# A helical minibinder against a Brevibacillus YkuS family protein

The binder covers a mixed surface on its target, a YkuS family protein from Brevibacillus. Strand residues and a helical stretch supply mostly nonpolar side chains, while the surrounding loops add polar groups, exposed backbone, a leucine and a tryptophan.

Target sequence: MARVAVEQSLTPISQMLRDNGYEVVQLGNWQQEVDAVVITGQDDNMMGMANIATGAPVINAEGMTAQEVFHAVNQRLSQTEHH

Starting binder, 68 residues: SRIMRQIQKLRKMISPRDRKIDRELEKILRKIERRRKKNGGRYSEKTMRKLRLLLFILQQLKKKDDAQ

The two are predicted to dock like this:
Amino acid sequence: MARVAVEQSLTPISQMLRDNGYEVVQLGNWQQEVDAVVITGQDDNMMGMANIATGAPVINAEGMTAQEVFHAVNQRLSQTEHH
Amino acid sequence: SRIMRQIQKLRKMISPRDRKIDRELEKILRKIERRRKKNGGRYSEKTMRKLRLLLFILQQLKKKDDAQ
Repeated sequence: MARVAVEQSLTPISQMLRDNGYEVVQLGNWQQEVDAVVITGQDDNMMGMANIATGAPVINAEGMTAQEVFHAVNQRLSQTEHH
Repeated sequence: SRIMRQIQKLRKMISPRDRKIDRELEKILRKIERRRKKNGGRYSEKTMRKLRLLLFILQQLKKKDDAQ
């Protein structure tokens, strides 16, 4: 089961991801590995640091519907499959 | 503040290989503290969201560094 860290305020996105088989965790105090990160309203520098730190794709949800974010997560996880 | 103390504690534990990221963190944290001083010692909700993300970044960096 792929694990996606989602910013707390993004409830429709979290629900869409859960409904489609993802484990959703909130940003903050976890130390578990995640397979993708979904945040909003952060600049490219913050997005880049999150990507480096997690080794996982980071999706900026700004201006996106929950369905668009879900498809972006699917797309990115299909492309980042590791050996 | 509690979240700031957690962030600074984790910053001391990150690998030298992540020094570039630590420099960016320092710039961001300095800006946040200047705004806090102007704001009567409080963090806005927007600032709290950023601090939570920075904490998450540091936790993930530490986990990644420990795995190597």

All structures and mutation effects described here are computed, not measured. The binder meets the target mainly through its third helix, while its second helix reaches target N45 and I52. Each mutant is made from and compared with the reference, the best design so far, which is initially the starting binder.

Mutant 1. The pair F56→W and L61→V is predicted to destabilize binding. On the third helix, binder F56 lies against target A5, L27, W30, V37 and T54. Tryptophan loses A5 and W30 and picks up target G28, while valine at binder position 61 keeps leucine's contact with target A53. The larger ring may fit poorly, but the two mutations cannot be judged separately.

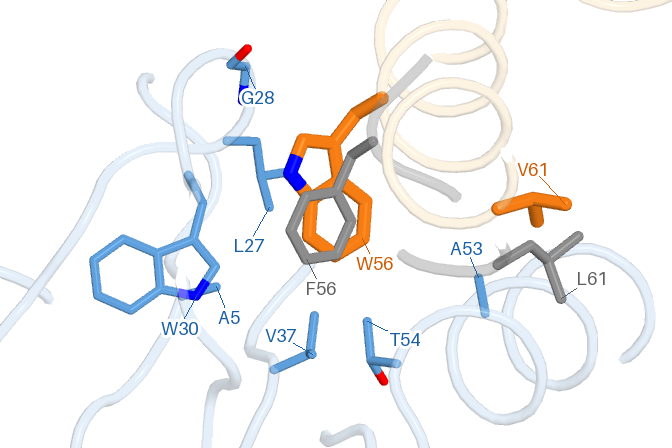
F56→W and L61→V with target A5, L27, G28, W30, V37, A53 and T54, showing old side chains in gray, new ones in orange and target residues in blue. Here and below, any dashes link polar atoms that lie close in one sampled model; the text counts only contacts that most of the models share.

Mutant 2. If the binder undergoes I57→W, the complex is expected to form far less readily. This third-helix isoleucine rests on target M49, A50 and A53, and tryptophan additionally reaches L27, W30, V37 and T54. However, binder L53 loses target I39 and M46, and binder F56 loses target A5. The bulky ring probably makes its extra contacts by displacing well-seated neighbors.

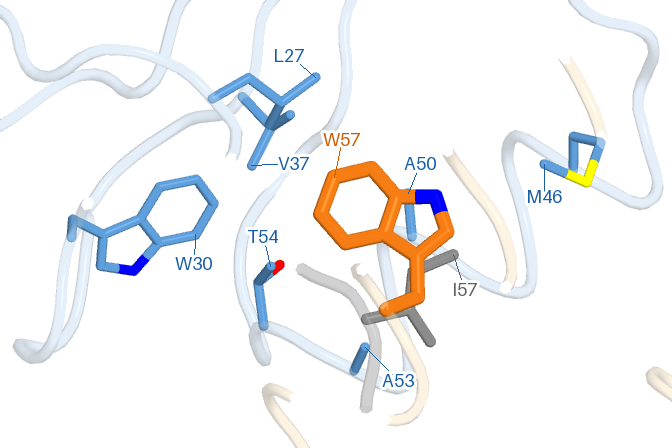
I57→W with target L27, W30, V37, M46, A50, A53 and T54.

Mutant 3. R49→Y is classed as strongly affinity-reducing in the prediction. Binder R49, on the third helix, forms a salt bridge with target E7 and a hydrogen bond to the backbone of target T40. Tyrosine still hydrogen-bonds to E7, but the charge pairing and backbone bond are gone, which likely explains the cost.

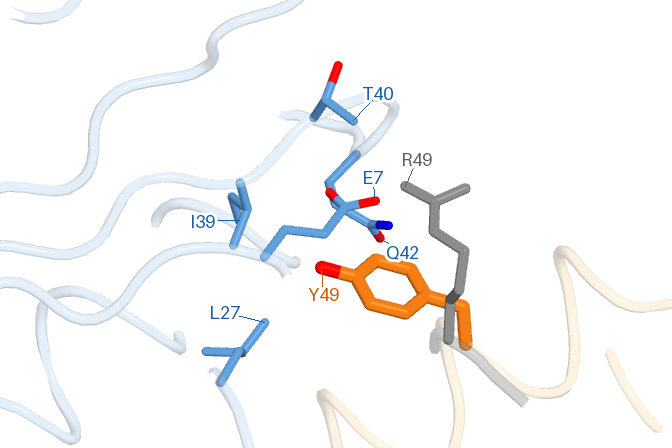
R49→Y with target E7, L27, I39, T40 and Q42.

Mutant 4. Consider F56→S: relative to the reference, predicted affinity is greatly lowered. Where phenylalanine fills the largely nonpolar patch around target A5, L27, W30 and V37, the small, polar serine only grazes target G28 and W30. The loss of buried hydrophobic surface is the natural explanation.

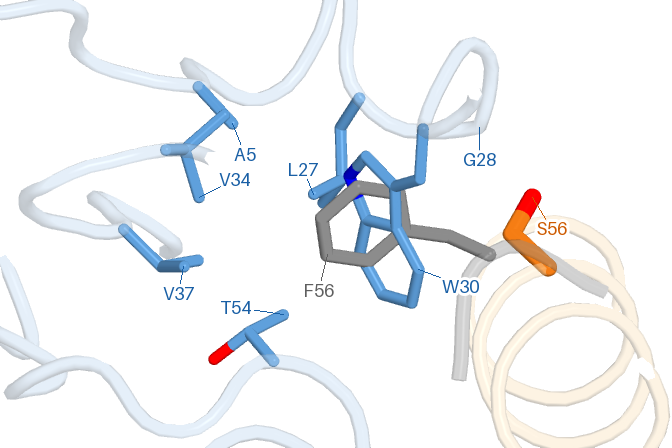
F56→S with target A5, L27, G28, W30, V34, V37 and T54.

Mutant 5. With Q60→M, modelled binding holds steady, and the reference is unchanged. Binder Q60, on the third helix, lies against target A53 and T54 and hydrogen-bonds to the backbone of target Q32. Methionine keeps the packing without the bond, suggesting that a flexible side chain of similar size can do without it.

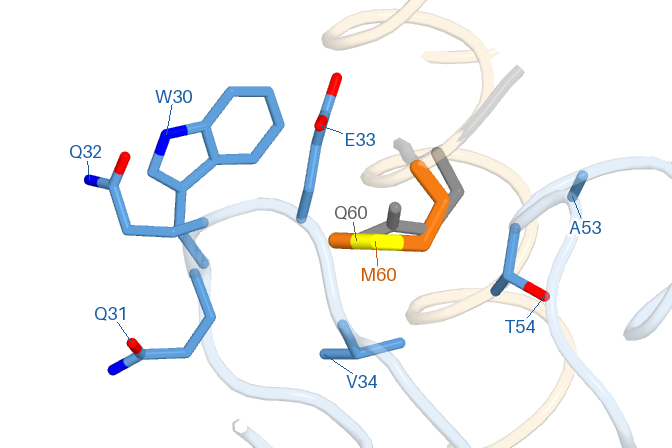
Q60→M with target W30, Q31, Q32, E33, V34, A53 and T54.

Mutant 6. The change is L54→I, and the computed verdict is stabilizing for binding. This mutant becomes the reference. On the third helix, leucine presses against target M46, whereas isoleucine only brushes it, and binder L25 gains a contact with target M49. The different branching may let the second helix settle against the target, making the benefit indirect.

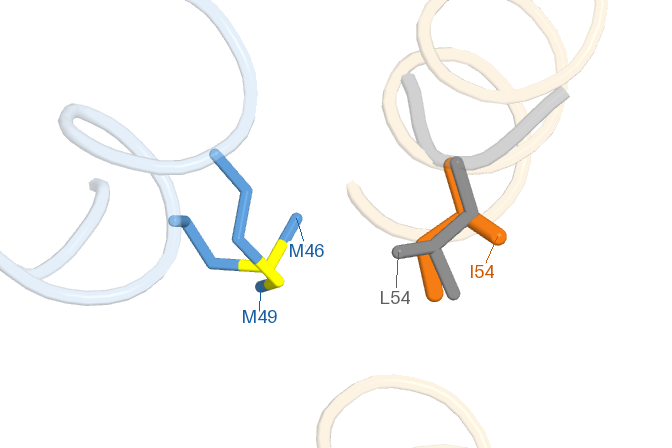
L54→I beside target M46 and M49.

Mutant 7. If the binder carries K9→E, the complex is predicted to form about as readily, and the mutation is not kept. Neither residue at this first-helix position makes a lasting target contact, so the charge reversal presumably has little to act on.

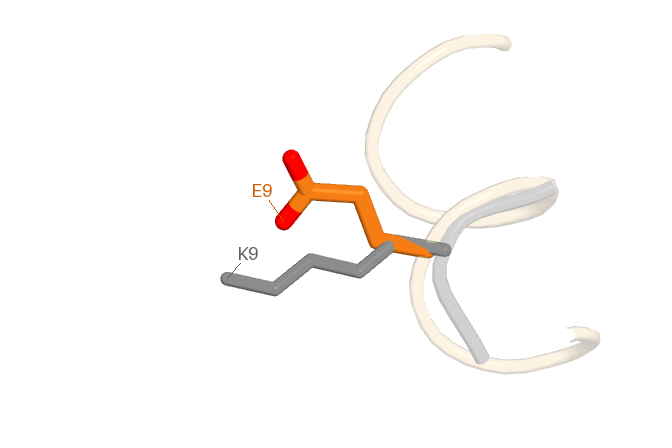
K9→E, with no target residue near enough to draw.

Mutant 8. I54→Q is classed as reducing predicted affinity. Glutamine sits more fully against target M46 than the reference's isoleucine does. Leucine also makes that fuller contact and also trails isoleucine, so shape may matter more here than closeness, and a polar amide is probably a poor partner for methionine.

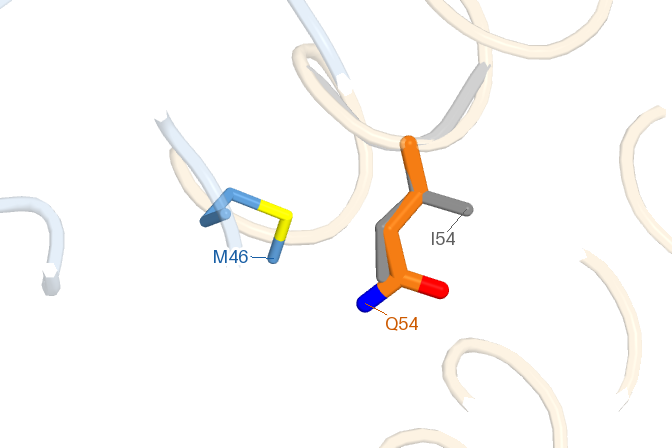
I54→Q beside target M46.

Mutant 9. Consider L61→F, which lowers computed affinity relative to the reference. Late in the third helix, leucine touches target A53, and phenylalanine extends to target I52 as well. Binder K64 gains a hydrogen bond to the A53 backbone, but binder I21 loses its contact with I52. The ring seems to take a place that the second helix already serves.

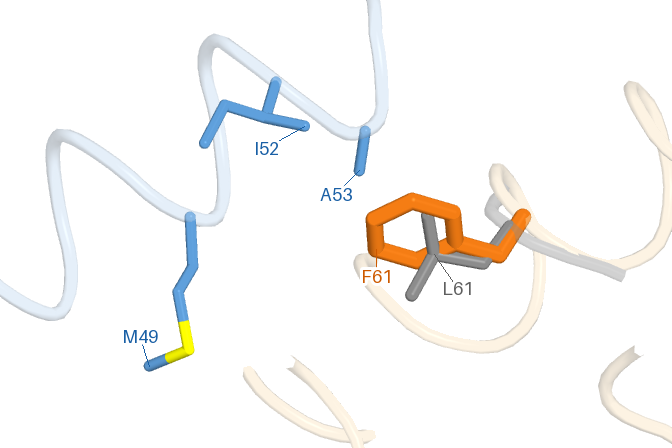
L61→F with target M49, I52 and A53.

Mutant 10. With Q6→K, predicted binding holds steady and the reference stands. This first-helix position has no persistent contact with the target before or after, consistent with the added charge making little difference.

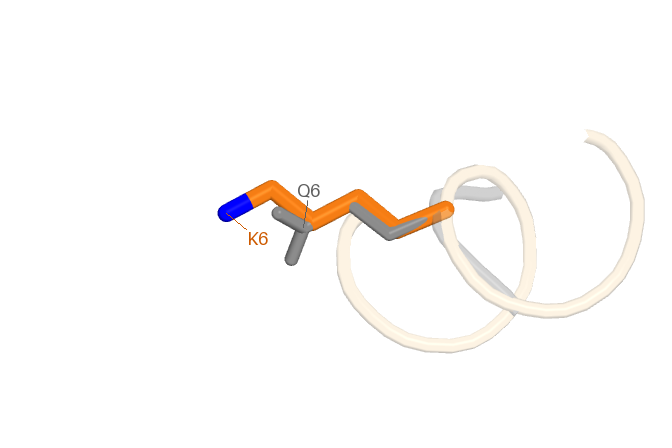
Q6→K, with no target residue close enough to show.

Mutant 11. The mutation K63→R is predicted to stabilize binding and is carried forward. In the reference, this lysine near the end of the third helix only skims target Q31 and Q32. Arginine settles against target Q32 and E33. Its broad, positive end plausibly suits a polar loop bearing a glutamate, although no salt bridge is seen.

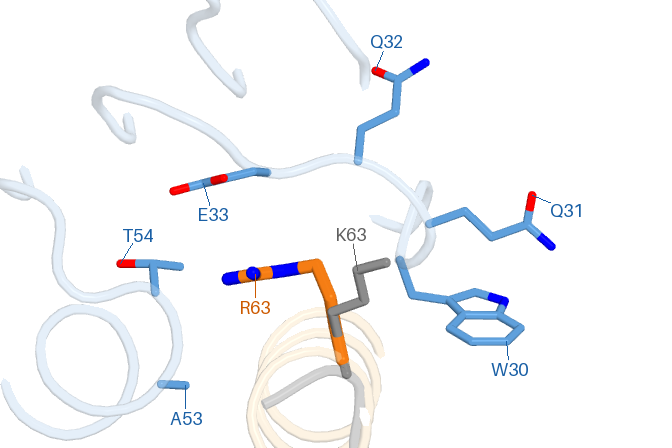
K63→R with target W30, Q31, Q32, E33, A53 and T54.

Mutant 12. If the binder undergoes D18→W and Q59→Y, the complex is expected to form more readily, and both join the reference. In a binder loop, D18 has no stable target contact, while tryptophan lightly touches target I52. On the third helix, Q59 contacts target G28 and W30 and hydrogen-bonds to their backbone; tyrosine instead lies against target N29 and Q31. Binder L55 also gains target G28, and binder F56 gains target W30 and V34. Closer packing along this loop may explain the result, but neither mutation can be credited alone.

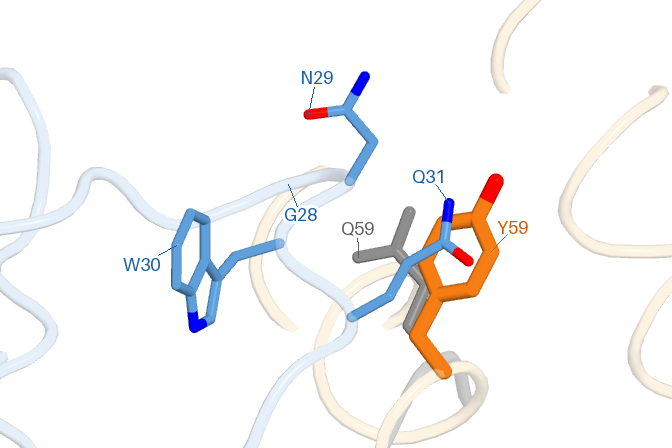
Q59→Y with target G28, N29, W30 and Q31.

Mutant 13. R63→Q is classed as affinity-neutral in the prediction, so arginine stays. Glutamine trades arginine's packing on target Q32 and E33 for glancing contacts with Q31 through E33. Binder Q60 gains a hydrogen bond to the target W30 backbone, while binder K64 loses its bond to the target I52 backbone and touches target T54. These shifts may offset one another.

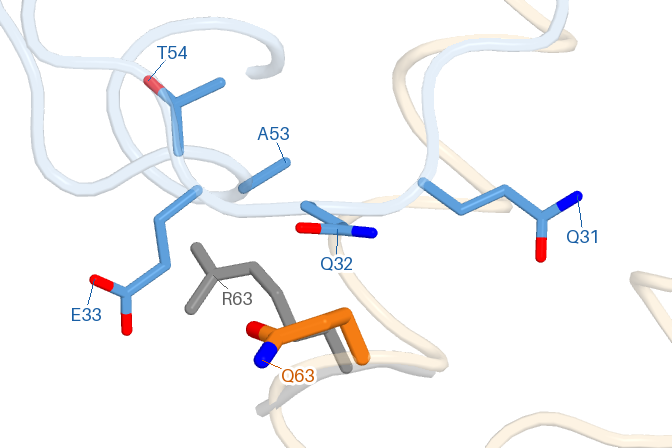
R63→Q with target Q31, Q32, E33, A53 and T54.

Mutant 14. Consider I28→L with R52→Q: modelled affinity is neither raised nor lowered, and neither is kept. On the second helix, either residue at position 28 only brushes target M46 and M49. On the third, glutamine at 52 adds packing against target G28 and preserves the hydrogen bond to it. That bond joins two backbones, so it can survive a side-chain change.

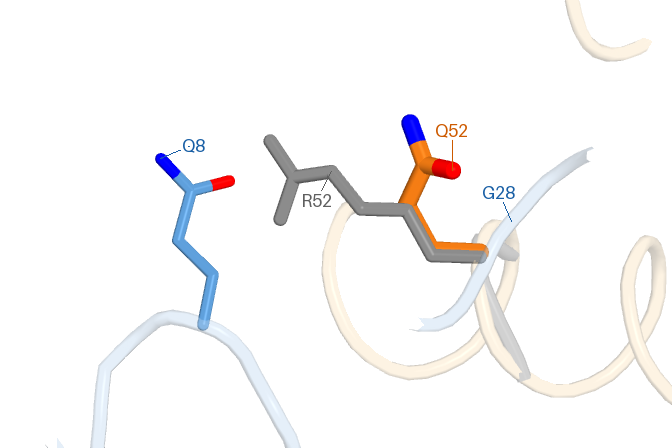
R52→Q beside target Q8 and G28.

Mutant 15. With I21→Y and Q60→Y, predicted binding weakens sharply. Both tyrosines keep the old partners: target M49 and I52 for second-helix position 21, and target A53, T54 and the Q32 backbone for position 60. Binder Y59 gains target W30, but binder L55, F56 and I57 lose target G28, V34 and A53, respectively. Added bulk may unseat the third helix, though this pair cannot show which mutation is responsible.

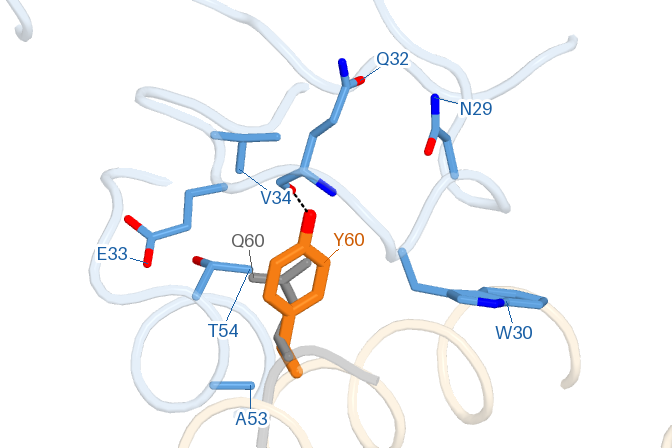
Q60→Y with target N29, W30, Q32, E33, V34, A53 and T54.

Mutant 16. For K50→T, the computed verdict is neutral for binding, and lysine remains. This third-helix lysine leans on target M46, whereas threonine hydrogen-bonds to target Q42, and binder R49 adds packing against target E7. One modest interaction apparently replaces another.

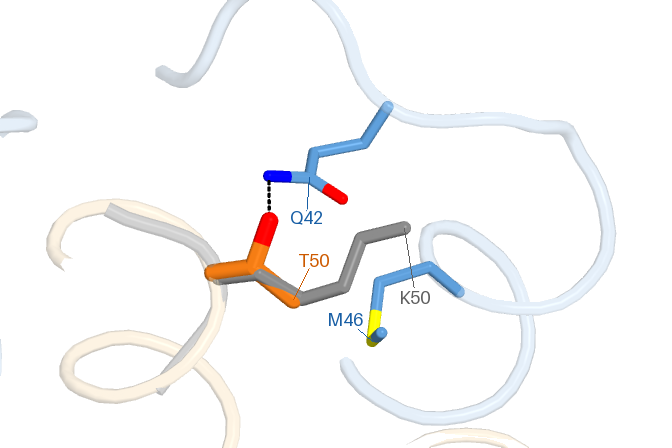
K50→T beside target Q42 and M46.

Mutant 17. If the binder undergoes I32→A, the complex is expected to form about as readily, leaving the reference unchanged. Neither side chain at this second-helix position consistently reaches the target, which probably explains why shortening it is tolerated.

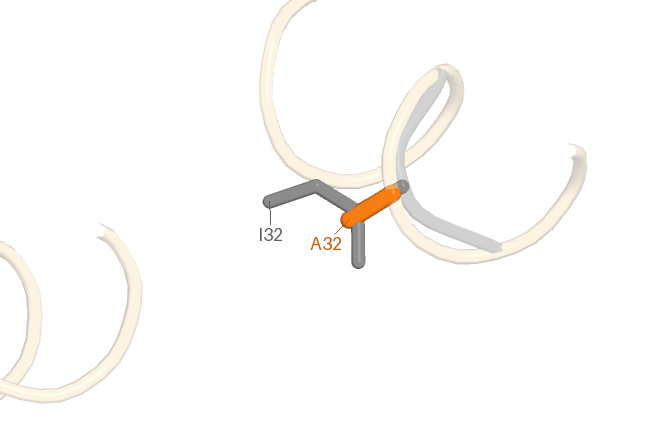
I32→A, with no target residue within drawing range.

Mutant 18. Q60→Y alone is classed as strongly reducing predicted affinity. Tyrosine retains glutamine's contacts with target Q32, A53 and T54 and adds target W30, yet binder L55, F56 and Y59 lose target G28, V34 and N29, respectively. This mutation therefore suffices for a large loss like that of mutant 15. Since methionine is tolerated here in mutant 5, the likely problem is a rigid, bulky ring pushing the target loop away.

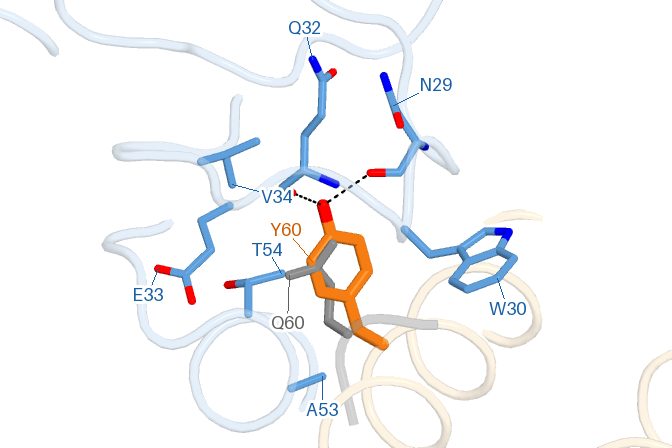
Q60→Y among target N29, W30, Q32, E33, V34, A53 and T54.

Mutant 19. Consider L55→N: computed affinity is about the same as the reference's, and leucine is retained. On the third helix, leucine rests against target G28, while asparagine hydrogen-bonds to the G28 backbone and to target N29. Binder F56 loses target V34, so the new polar bonds may simply balance lost packing.

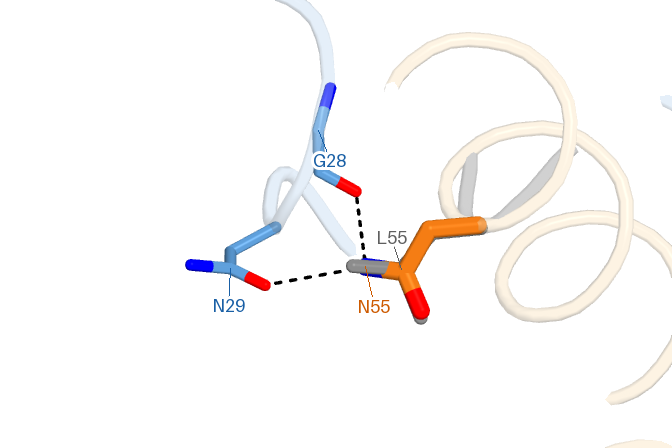
L55→N beside target G28 and N29.

The best design in this ranked series is mutant 12, which carries D18→W, L54→I, Q59→Y and K63→R. It is predicted to bind far better than the starting binder, and its interface is modelled with confidence.

Final binder: SRIMRQIQKLRKMISPRWRKIDRELEKILRKIERRRKKNGGRYSEKTMRKLRLILFILYQLKRKDDAQ

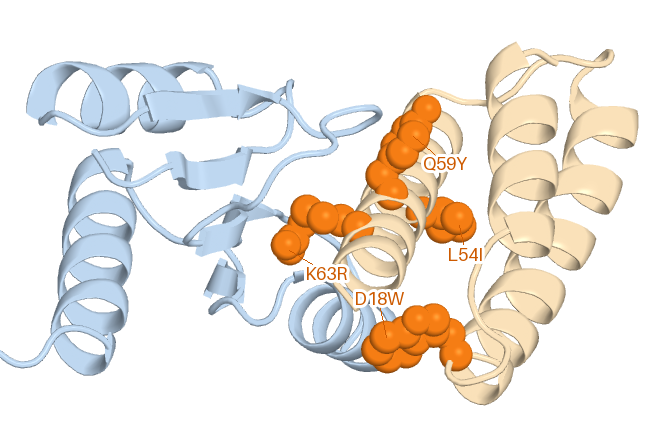
The whole final complex, with the target in pale blue, the binder in pale orange and side chains that differ from the start as orange spheres.

Against this target, the predictions favor a third helix with a closely fitted nonpolar center and polar contacts at either end. Binder position 56 favors phenylalanine for the patch around target L27, W30 and V37, and position 57 favors isoleucine over tryptophan against target M49, A50 and A53. Binder L53, which is never varied, covers target I39, Q42 and M46. Beside this core, the binder does best with isoleucine at 54 and leucine at 61.

At one end, the predictions favor binder R49 paired with target E7. At the other, binder position 63 favors arginine over lysine, although glutamine does about as well in a later reference. Binder position 60 suits a flexible glutamine or methionine, and W18 and Y59 are supported only as a pair. The substitutions tried at binder positions 6, 9, 28, 32, 50, 52 and 55 make little predicted difference.

The predictions disfavor losing the salt bridge, shrinking binder F56 to serine, placing glutamine at 54, or introducing aromatic rings at 57, 60 or 61. Each of those rings gains contacts of its own while other binder residues lose theirs, so a mutation is best judged by the fit of the whole interface.